Antibody swaps against a cyanobacterial SH3b domain

A tyrosine on a β-strand, clasped by the starting antibody's CDR-L3 loop, marks the site on this target, an SH3b domain-containing protein from Cyanophyceae. Nearby, CDR-H3 pairs with an arginine-bearing strand. All structures and binding effects described here are computed predictions rather than measurements.

Target sequence: MSDCNVRIVGRERGTRVNLRDGAGTEYSSPSYLLVGQYVNMLNNASGNRISREDSEGYTWYYVEYEPSATRGWLREDFIAPRCS

Starting antibody Fv: VH: EVQLVESGAEVKKPGASVKVSCKASGYTFTDYYIHWVRQAPGQRLEWMGWISAYRGDTKYSQKFQDRVTITRDTSASTAYMELSSLRSEDTAIYYCARTEDYSIYYDYYETDGGLDYWGQGTLVTVSS VL: QSALTQPASVSGSPGQSITISCTGTSSDVELEGAVSWFQQHPGKAPKLMLYDNSKRASGVSSRFSGSKSGNTASLTISGLQAEDEADYYCSSDLLDREIVFGGGTKLTVL

Folding the sequences together gives this model.
């Protein structure tokens, strides 16, 4: 599994960022993360980053918050670039 | 004014089901989650689950997931909680309460708010 | 299983300050989300006093304040009054949007 551990970013630490069950704001948000937390960027079986574009052209990534094993989709602008 | 009004008290036998309603008024029903929380006599508050009034998706406590069903009717601004296979330990007051669902309109926000308004509670008595 | 631990009871005299603690029992997951505090008088539904660790609900006296540090949240009531005698519950809004409640604390005003 990828070792890509990245920080959730935003203007203020502790602000909520939705974690969605699909790539786009139309999808339900069964959980959320906080600015300043770290997540693992998940890869498919071929070792490629799991990602999808939404209808507005934003890229979403499938991530895992390891302490609770919570997974979901997170939009690219809330993720610090680390695993380039 | 914001109100959540629950259905009346129920007396049930073990093995039966109960369905409690929670009618909302004074606010936009679809902007909120409706939570169900119960309290047995002299005991702690116990979260059972929620429904998004907007999307209709639910989350259930692991303890209740096999017996609870939460639904809503947006045209009636009403949420329902059904608990099946009742046991004597299910004797409790059942509350509905709301939290704002900021995820409808935002991906980034400071708070969902708290459980700010509660129903008056519905006593369900399960006699063995 | 996630749980929040509160003292079973606390007491104070009119005019004093008291603090009620709320501690996660098994991991930081319990207190990573937001903590709320509720007051419950006998026969009544719970009333939201504080949310998001320290924000006062509408109409709640500034005598009620809250904080969170590490695995412990605290509710402080200053200028204790007879009407403050009630049960107090903490809750945590978990990251998966589940809610966990503490066991409750009975406040007695002597």
């Amino acid at each position: 599994m990828s070792d890509c551990n990245v920080r959730i970013v935003g203007r203020e630490r502790g602000t909520r960022v939705n974690l969605r069950d699909g790539a786009g704001t139309e999808y339900s948000s069964p959980s959320y993360l906080l600015v300043g937390q770290y997540v693992n960027m998940l890869n498919n079986a071929s070792g490629n980053r799991i990602s999808r574009e939404d209808s507005e052209g934003y890229t979403w990534y499938y991530v895992e918050y390891e302490p609770s094993a919570t997974r979901g989709w997170l939009r690219e602008d809330f993720i610090a670039p680390r695993c380039s | 004014e914001v109100q959540l009004v629950e259905s009346g008290a129920e007396v049930k036998k073990p093995g039966a089901s109960v369905k409690v309603s929670c009618k909302a008024s004074g606010y936009t029903f679809t902007d909120y989650y409706i939570h169900w929380v119960r309290q047995a006599p002299g005991q702690r508050l116990e979260w059972m689950g929620w429904i998004s009034a907007y999307r209709g998706d639910t989350k259930y406590s692991q303890k209740f997931q096999d017996r609870v069903t939460i639904t809503r009717d947006t045209s009636a601004s009403t949420a329902y909680m059904e608990l099946s296979s009742l046991r004597s330990e299910d004797t409790a007051i059942y509350y509905c309460a709301r939290t704002e669902d900021y995820s409808i309109y935002y991906d980034y926000y400071e708070t969902d708010g708290g459980l700010d308004y509660w129903g008056q509670g519905t006593l369900v008595t399960v006699s063995s | 299983q996630s749980a929040l631990t509160q003292p079973a009871s606390v007491s104070g005299s009119p005019g004093q300050s008291i603090t009620i603690s709320c501690t996660g029992t098994s991991s930081d997951v319990e207190l990573e989300g937001a903590v709320s505090w509720f007051q419950q008088h006998p026969g009544k539904a719970p009333k939201l006093m504080l949310y998001d660790n320290s924000k006062r609900a509408s109409g709640v006296s500034s005598r009620f304040s809250g904080s969170k540090s590490g695995n412990t949240a605290s509710l402080t009531i200053s200028g204790l009054q007879a009407e403050d005698e009630a049960d107090y519950y903490c809750s945590s809004d978990l990251l998966d949007r589940e809610i966990v409640f503490g066991g409750g604390t009975k406040l007695t005003v002597l």

Numbering is sequential along each chain. Antibody residues are labelled VH or VL, and unlabelled residues belong to the target. Each round makes a swap in the best design so far, called the reference, and is judged against it.

Round 1. Problem: What does VH Tyr33→Glu do in CDR-H1? Solution: It gives a better predicted binder, which becomes the reference. Tyrosine only grazes Ser29, and glutamate makes no lasting contact, so the benefit is probably indirect. Some hydrogen bonds elsewhere disappear, but VL Asp93 gains a salt bridge to Arg16, VH Thr111 settles against that arginine, and the VH Tyr102 backbone bonds to Asn18.

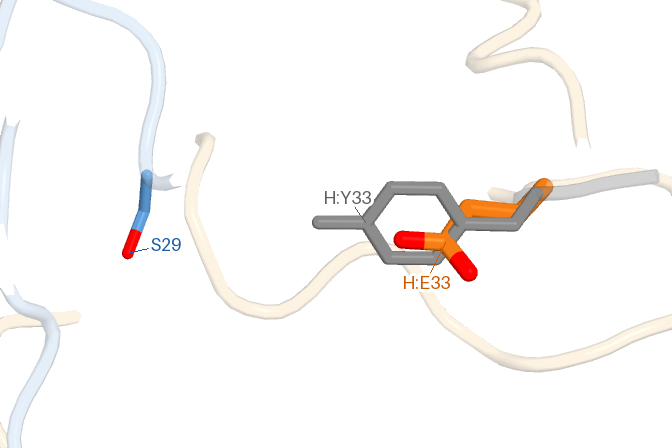
VH Tyr33→Glu is shown near Ser29, with the old side chain gray, the new one orange and the target blue. Throughout, dashed lines are the polar contacts of just the one model drawn; only those that persist from model to model count as bonds in the text.

Round 2. Problem: How does VL Leu95→Ile fare in CDR-L3? Solution: The swap is predicted to impair binding. Both residues pair backbones with Tyr32 and lie against Tyr32 and Tyr65, although VH Tyr102 loses its bond to Asn18. Branching closer to the backbone may fit these rings less comfortably.

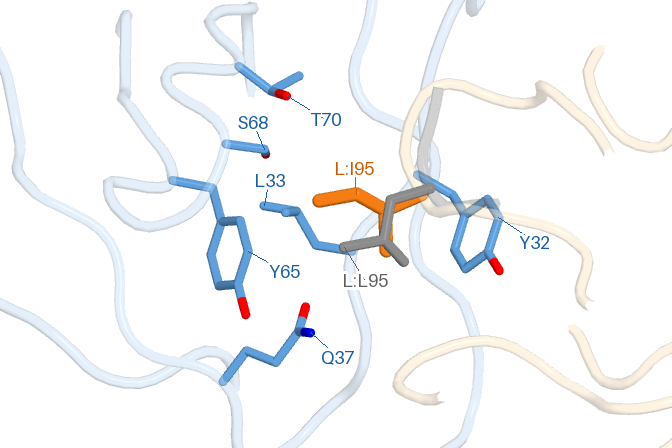
VL Leu95→Ile is shown with Tyr32, Leu33 and Tyr65.

Round 3. Problem: What follows from VL Leu95→Pro? Solution: The design is a far poorer predicted binder. Backbone pairing with Tyr32 survives, but the side-chain packing against Tyr32 and Tyr65 vanishes. VL Glu32 also stops packing against Tyr65, and VL Asp93 loses its backbone bond to Tyr32. Proline probably lacks reach and constrains the loop.

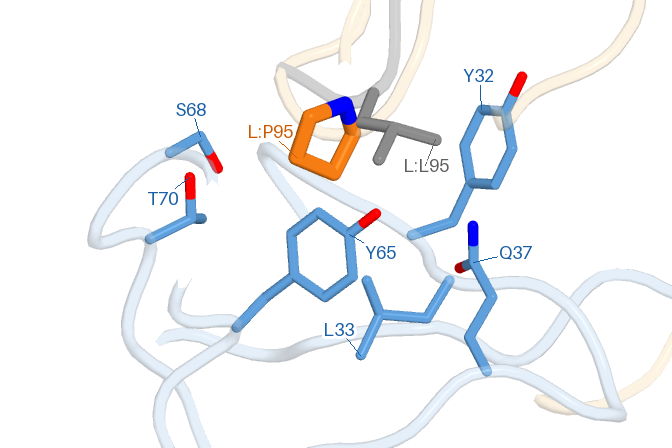
VL Leu95→Pro appears beside Tyr32 and Tyr65.

Round 4. Problem: What is the effect of VH Tyr106→Gly in CDR-H3? Solution: A poorer predicted binder results. The backbone hydrogen bonds to Asn18 and Arg20 persist, so contacts do not explain the decline. Glycine may make the loop too flexible.

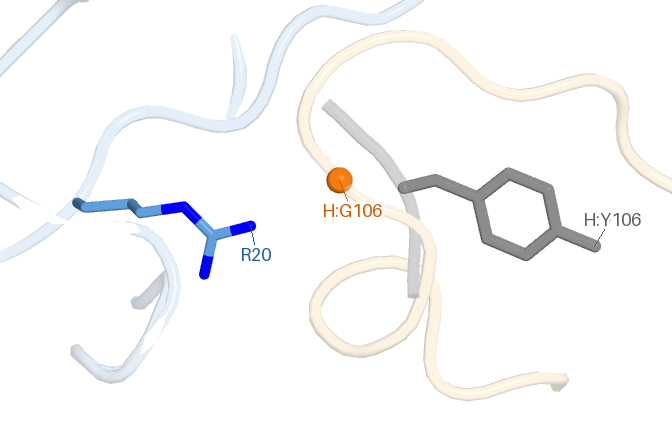
VH Tyr106→Gly is drawn with Arg20.

Round 5. Problem: How does VH Ser103→Asn, also in CDR-H3, compare? Solution: It is predicted to impair binding sharply. Serine's backbone hydrogen bond to Arg20 gives way to a glancing contact, and VH Tyr108 leaves Gly10. New contacts elsewhere with Ser29 and Arg11 do not compensate. The larger side chain may hold the backbone away from Arg20.

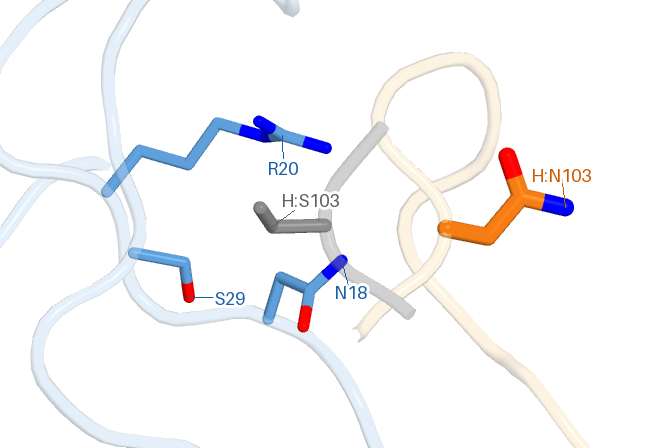
VH Ser103→Asn appears with Asn18, Arg20 and Ser29.

Round 6. Problem: What happens with VH Ser103→Arg? Solution: This is a much poorer predicted binder. The complex cannot be modelled reliably, so the fate of the Arg20 bond is unknown. A long, positive side chain beside Arg20 plausibly brings crowding and repulsion.

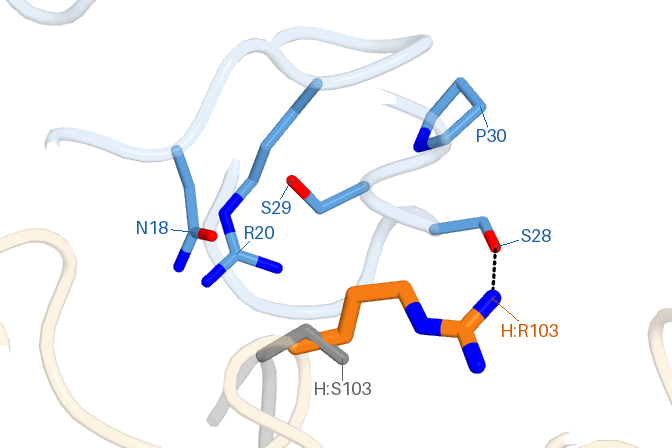
VH Ser103→Arg is shown near Asn18, Arg20 and Ser29.

Round 7. Problem: What does VL Asp96→Ala do in CDR-L3? Solution: It is predicted to impair binding. Either residue merely brushes Pro30 and Ser31, while VL Asp93 trades its backbone hydrogen bond to Tyr32 for a side-chain one. These small changes offer no clear explanation, though aspartate may help shape the loop.

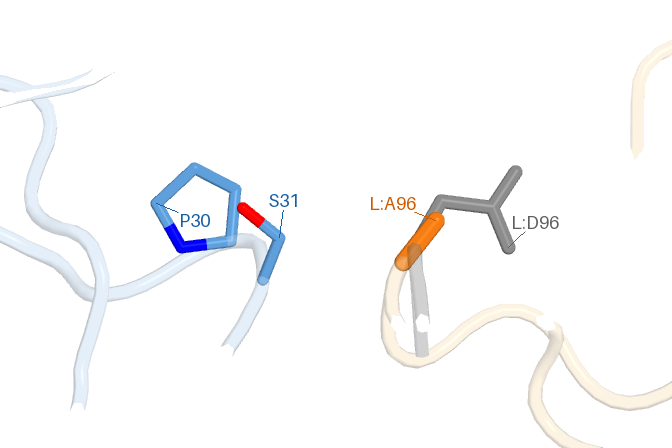
VL Asp96→Ala is drawn beside Pro30 and Ser31.

Round 8. Problem: How does VH Tyr102→Ile fare in CDR-H3? Solution: The variant is a poorer predicted binder. Isoleucine keeps the backbone bond to Asn18 and adds packing against Tyr32, while other loop residues gain contact with Arg11, Arg20 and Trp60. VH Thr111 leaves Arg16, which may matter, but the contacts do not readily account for the result.

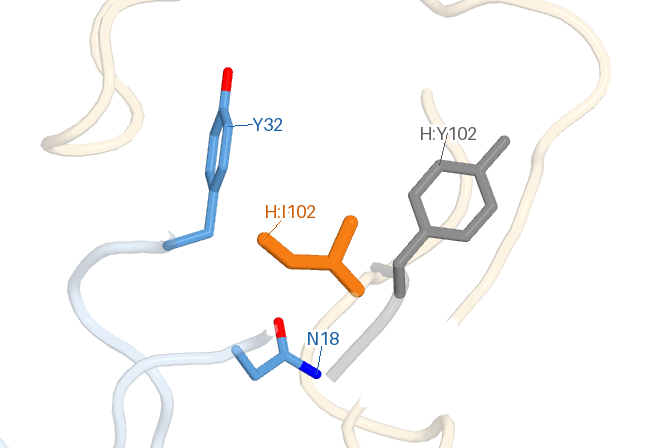
VH Tyr102→Ile appears with Asn18 and Tyr32.

Round 9. Problem: What comes of VL Leu95→Trp? Solution: The swap is predicted to impair binding severely. Leucine rests against Tyr32 and Tyr65, whereas tryptophan yields no trustworthy arrangement of the complex. Its fused rings may exceed the available space.

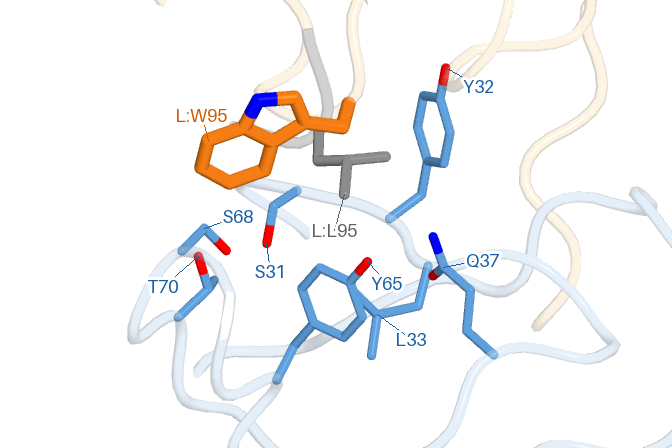
VL Leu95→Trp is shown with Tyr32, Gln37 and Tyr65.

Round 10. Problem: What is the effect of VH Tyr108→Glu in CDR-H3? Solution: It is predicted to improve binding and is carried forward. Tyrosine's contacts with Val9 and Val35 go, but glutamate still lies against Gly10, Thr15, Val17 and Phe78. It adds packing against Arg11 and hydrogen bonds with Arg11 and Thr15, and VH Glu110 now touches Thr15. Its methylene groups apparently preserve packing while its carboxylate suits the polar groups nearby.

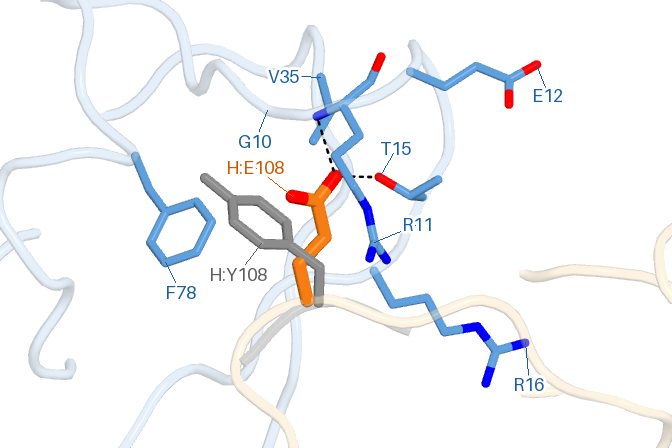
VH Tyr108→Glu appears among Gly10, Arg11, Thr15 and Phe78.

Round 11. Problem: How does VL Leu95→Phe compare? Solution: A better predicted binder emerges and becomes the reference. Phenylalanine retains leucine's contacts with Tyr32 and Tyr65 and also reaches Leu33 and Leu34. A single flat ring seems to fill this hydrophobic patch well enough to outweigh CDR-L1's lost contacts with Tyr65 and Pro67.

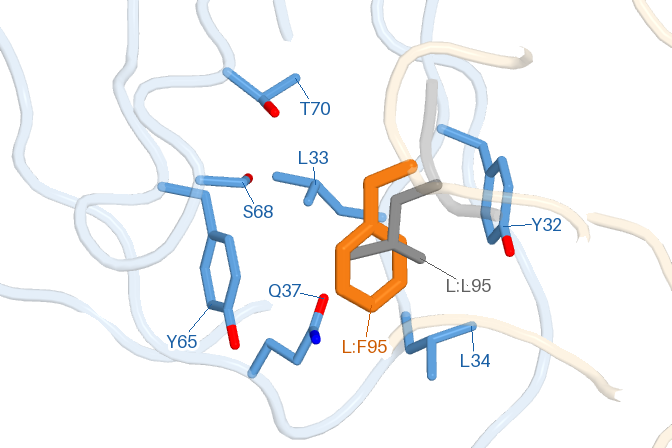
VL Leu95→Phe is drawn with Tyr32, Leu33, Leu34 and Tyr65.

Round 12. Problem: What happens with VH Tyr106→Phe? Solution: Predicted binding is essentially unchanged, and the reference stays. The backbone bonds to Asn18 and Arg20 remain, although VH Tyr102 loses its own to Asn18. Together with the glycine result, this suggests that the ring is useful and its hydroxyl dispensable.

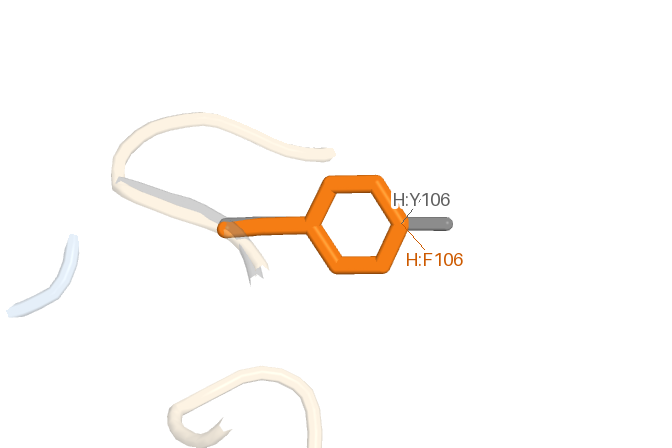
VH Tyr106→Phe has no target residue near enough to be drawn.

Round 13. Problem: What does VL Asp93→Thr do in CDR-L3? Solution: It makes a poorer predicted binder. Aspartate's salt bridge to Arg16 and backbone bond to Tyr32 are lost, leaving threonine only skimming Tyr32. CDR-H3 also sheds some contacts. The negative charge probably helps secure the loop beside Arg16.

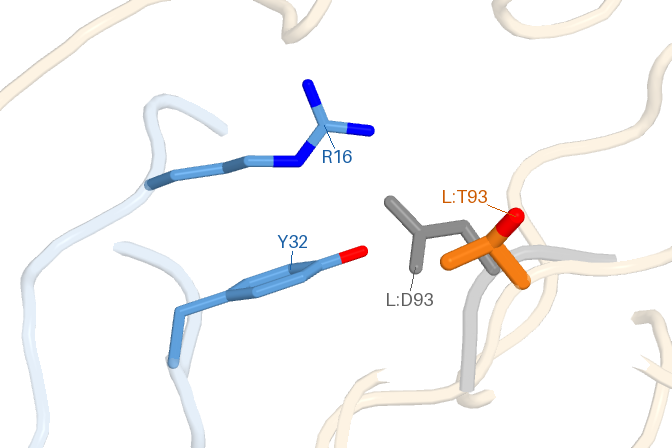
VL Asp93→Thr is shown with Arg16 and Tyr32.

Round 14. Problem: How does VH Ser103→His fare? Solution: The design is a far poorer predicted binder. Serine bonds to Arg20 through its backbone and nestles against Ser29, whereas histidine makes only faint contact with these and Asn18. Hydrogen bonds elsewhere are reshuffled. As with asparagine and arginine, the position seems to lack room for a larger residue.

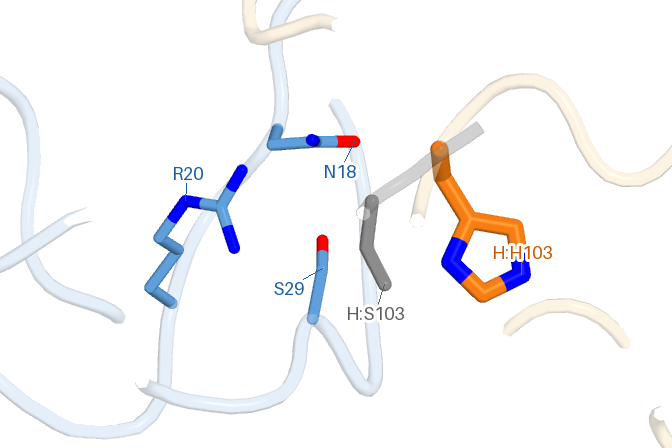
VH Ser103→His appears near Asn18, Arg20 and Ser29.

Round 15. Problem: What follows from VH Tyr109→Arg in CDR-H3? Solution: It is predicted to impair binding greatly. Backbone pairing with Arg16 holds, but packing against it disappears. VH Asp107 also loses its salt bridge to Arg75, and VH Lys59 its bond to Pro30. An aromatic face likely suits Arg16 better than another positive charge does.

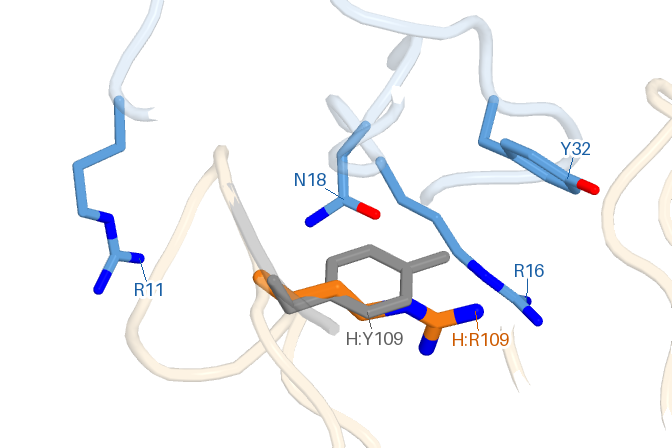
VH Tyr109→Arg is drawn with Arg11, Arg16, Asn18 and Tyr32.

Round 16. Problem: What comes of VH Asp107→Trp in CDR-H3? Solution: The result is a poorer predicted binder. Tryptophan keeps the backbone pairing with Asn18 and contact with Phe78, and spreads over Thr25, Trp60 and Arg75. It forfeits the salt bridges to Arg20 and Arg75, however, which appear to be worth more than the added packing.

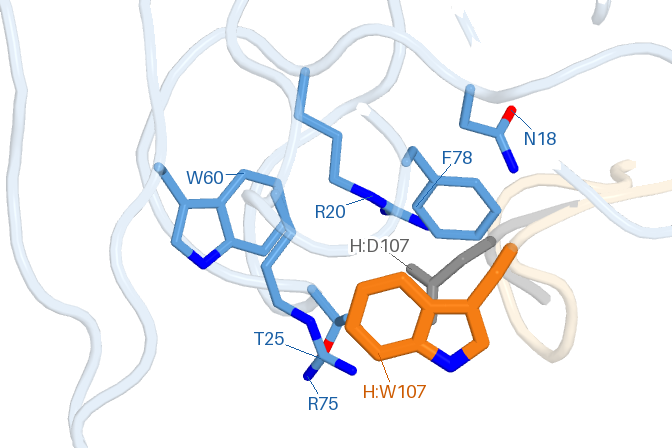
VH Asp107→Trp appears among Arg20, Trp60, Arg75 and Phe78.

Round 17. Problem: What is the effect of VL Leu94→Asn in CDR-L3? Solution: The swap is predicted to improve binding and joins the reference. Both residues hardly reach Tyr32, so the gain is probably indirect. VL Val29 regains contact with Pro67, VL Glu32 again hydrogen-bonds to Tyr65, and VL Asp96 bonds to Thr70, suggesting that the VL loops settle more favorably.

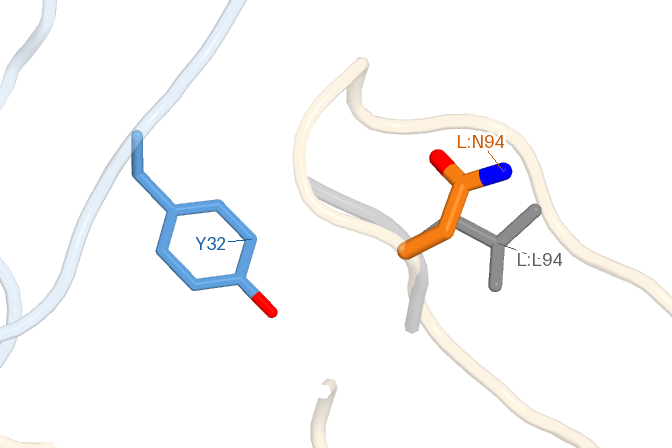
VL Leu94→Asn is shown beside Tyr32.

The best design overall carries VH Tyr33→Glu + VH Tyr108→Glu + VL Leu94→Asn + VL Leu95→Phe. It is a far better predicted binder than the start, and its interface is modelled with confidence.

Final design: VH: EVQLVESGAEVKKPGASVKVSCKASGYTFTDYEIHWVRQAPGQRLEWMGWISAYRGDTKYSQKFQDRVTITRDTSASTAYMELSSLRSEDTAIYYCARTEDYSIYYDEYETDGGLDYWGQGTLVTVSS VL: QSALTQPASVSGSPGQSITISCTGTSSDVELEGAVSWFQQHPGKAPKLMLYDNSKRASGVSSRFSGSKSGNTASLTISGLQAEDEADYYCSSDNFDREIVFGGGTKLTVL

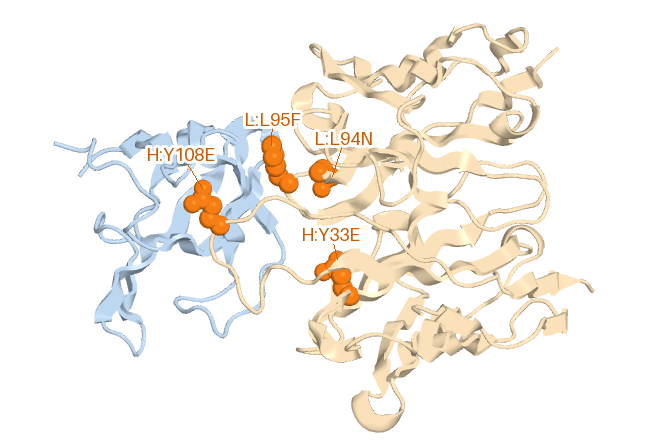
The final complex shows the target in pale blue, the binder in pale orange and the changed side chains as orange spheres.

The predictions favor a binder whose CDR-H3 backbone follows the target strand carrying Arg16, Asn18 and Arg20. They prefer a small serine at VH 103, an aromatic ring at VH 106, and tyrosines at VH 102 and VH 109. Acidic residues suit this arginine-rich surface: VH Asp107 bridges to Arg20 and Arg75, VL Asp93 bridges to Arg16, and VH Glu108 hydrogen-bonds with Arg11 and Thr15. Against Tyr32 and Tyr65, VL 95 does best with phenylalanine, followed by leucine. VH Glu33, VL Asn94 and VL Asp96 appear to play supporting roles.

The predictions disfavor enlarging VH 103, putting arginine beside Arg16 or Arg20, removing the salt-bridging aspartates, placing glycine at VH 106, and using isoleucine, proline or tryptophan at VL 95. Extra packing alone does not ensure better predicted binding, so side chains are best matched to the local shape and charge.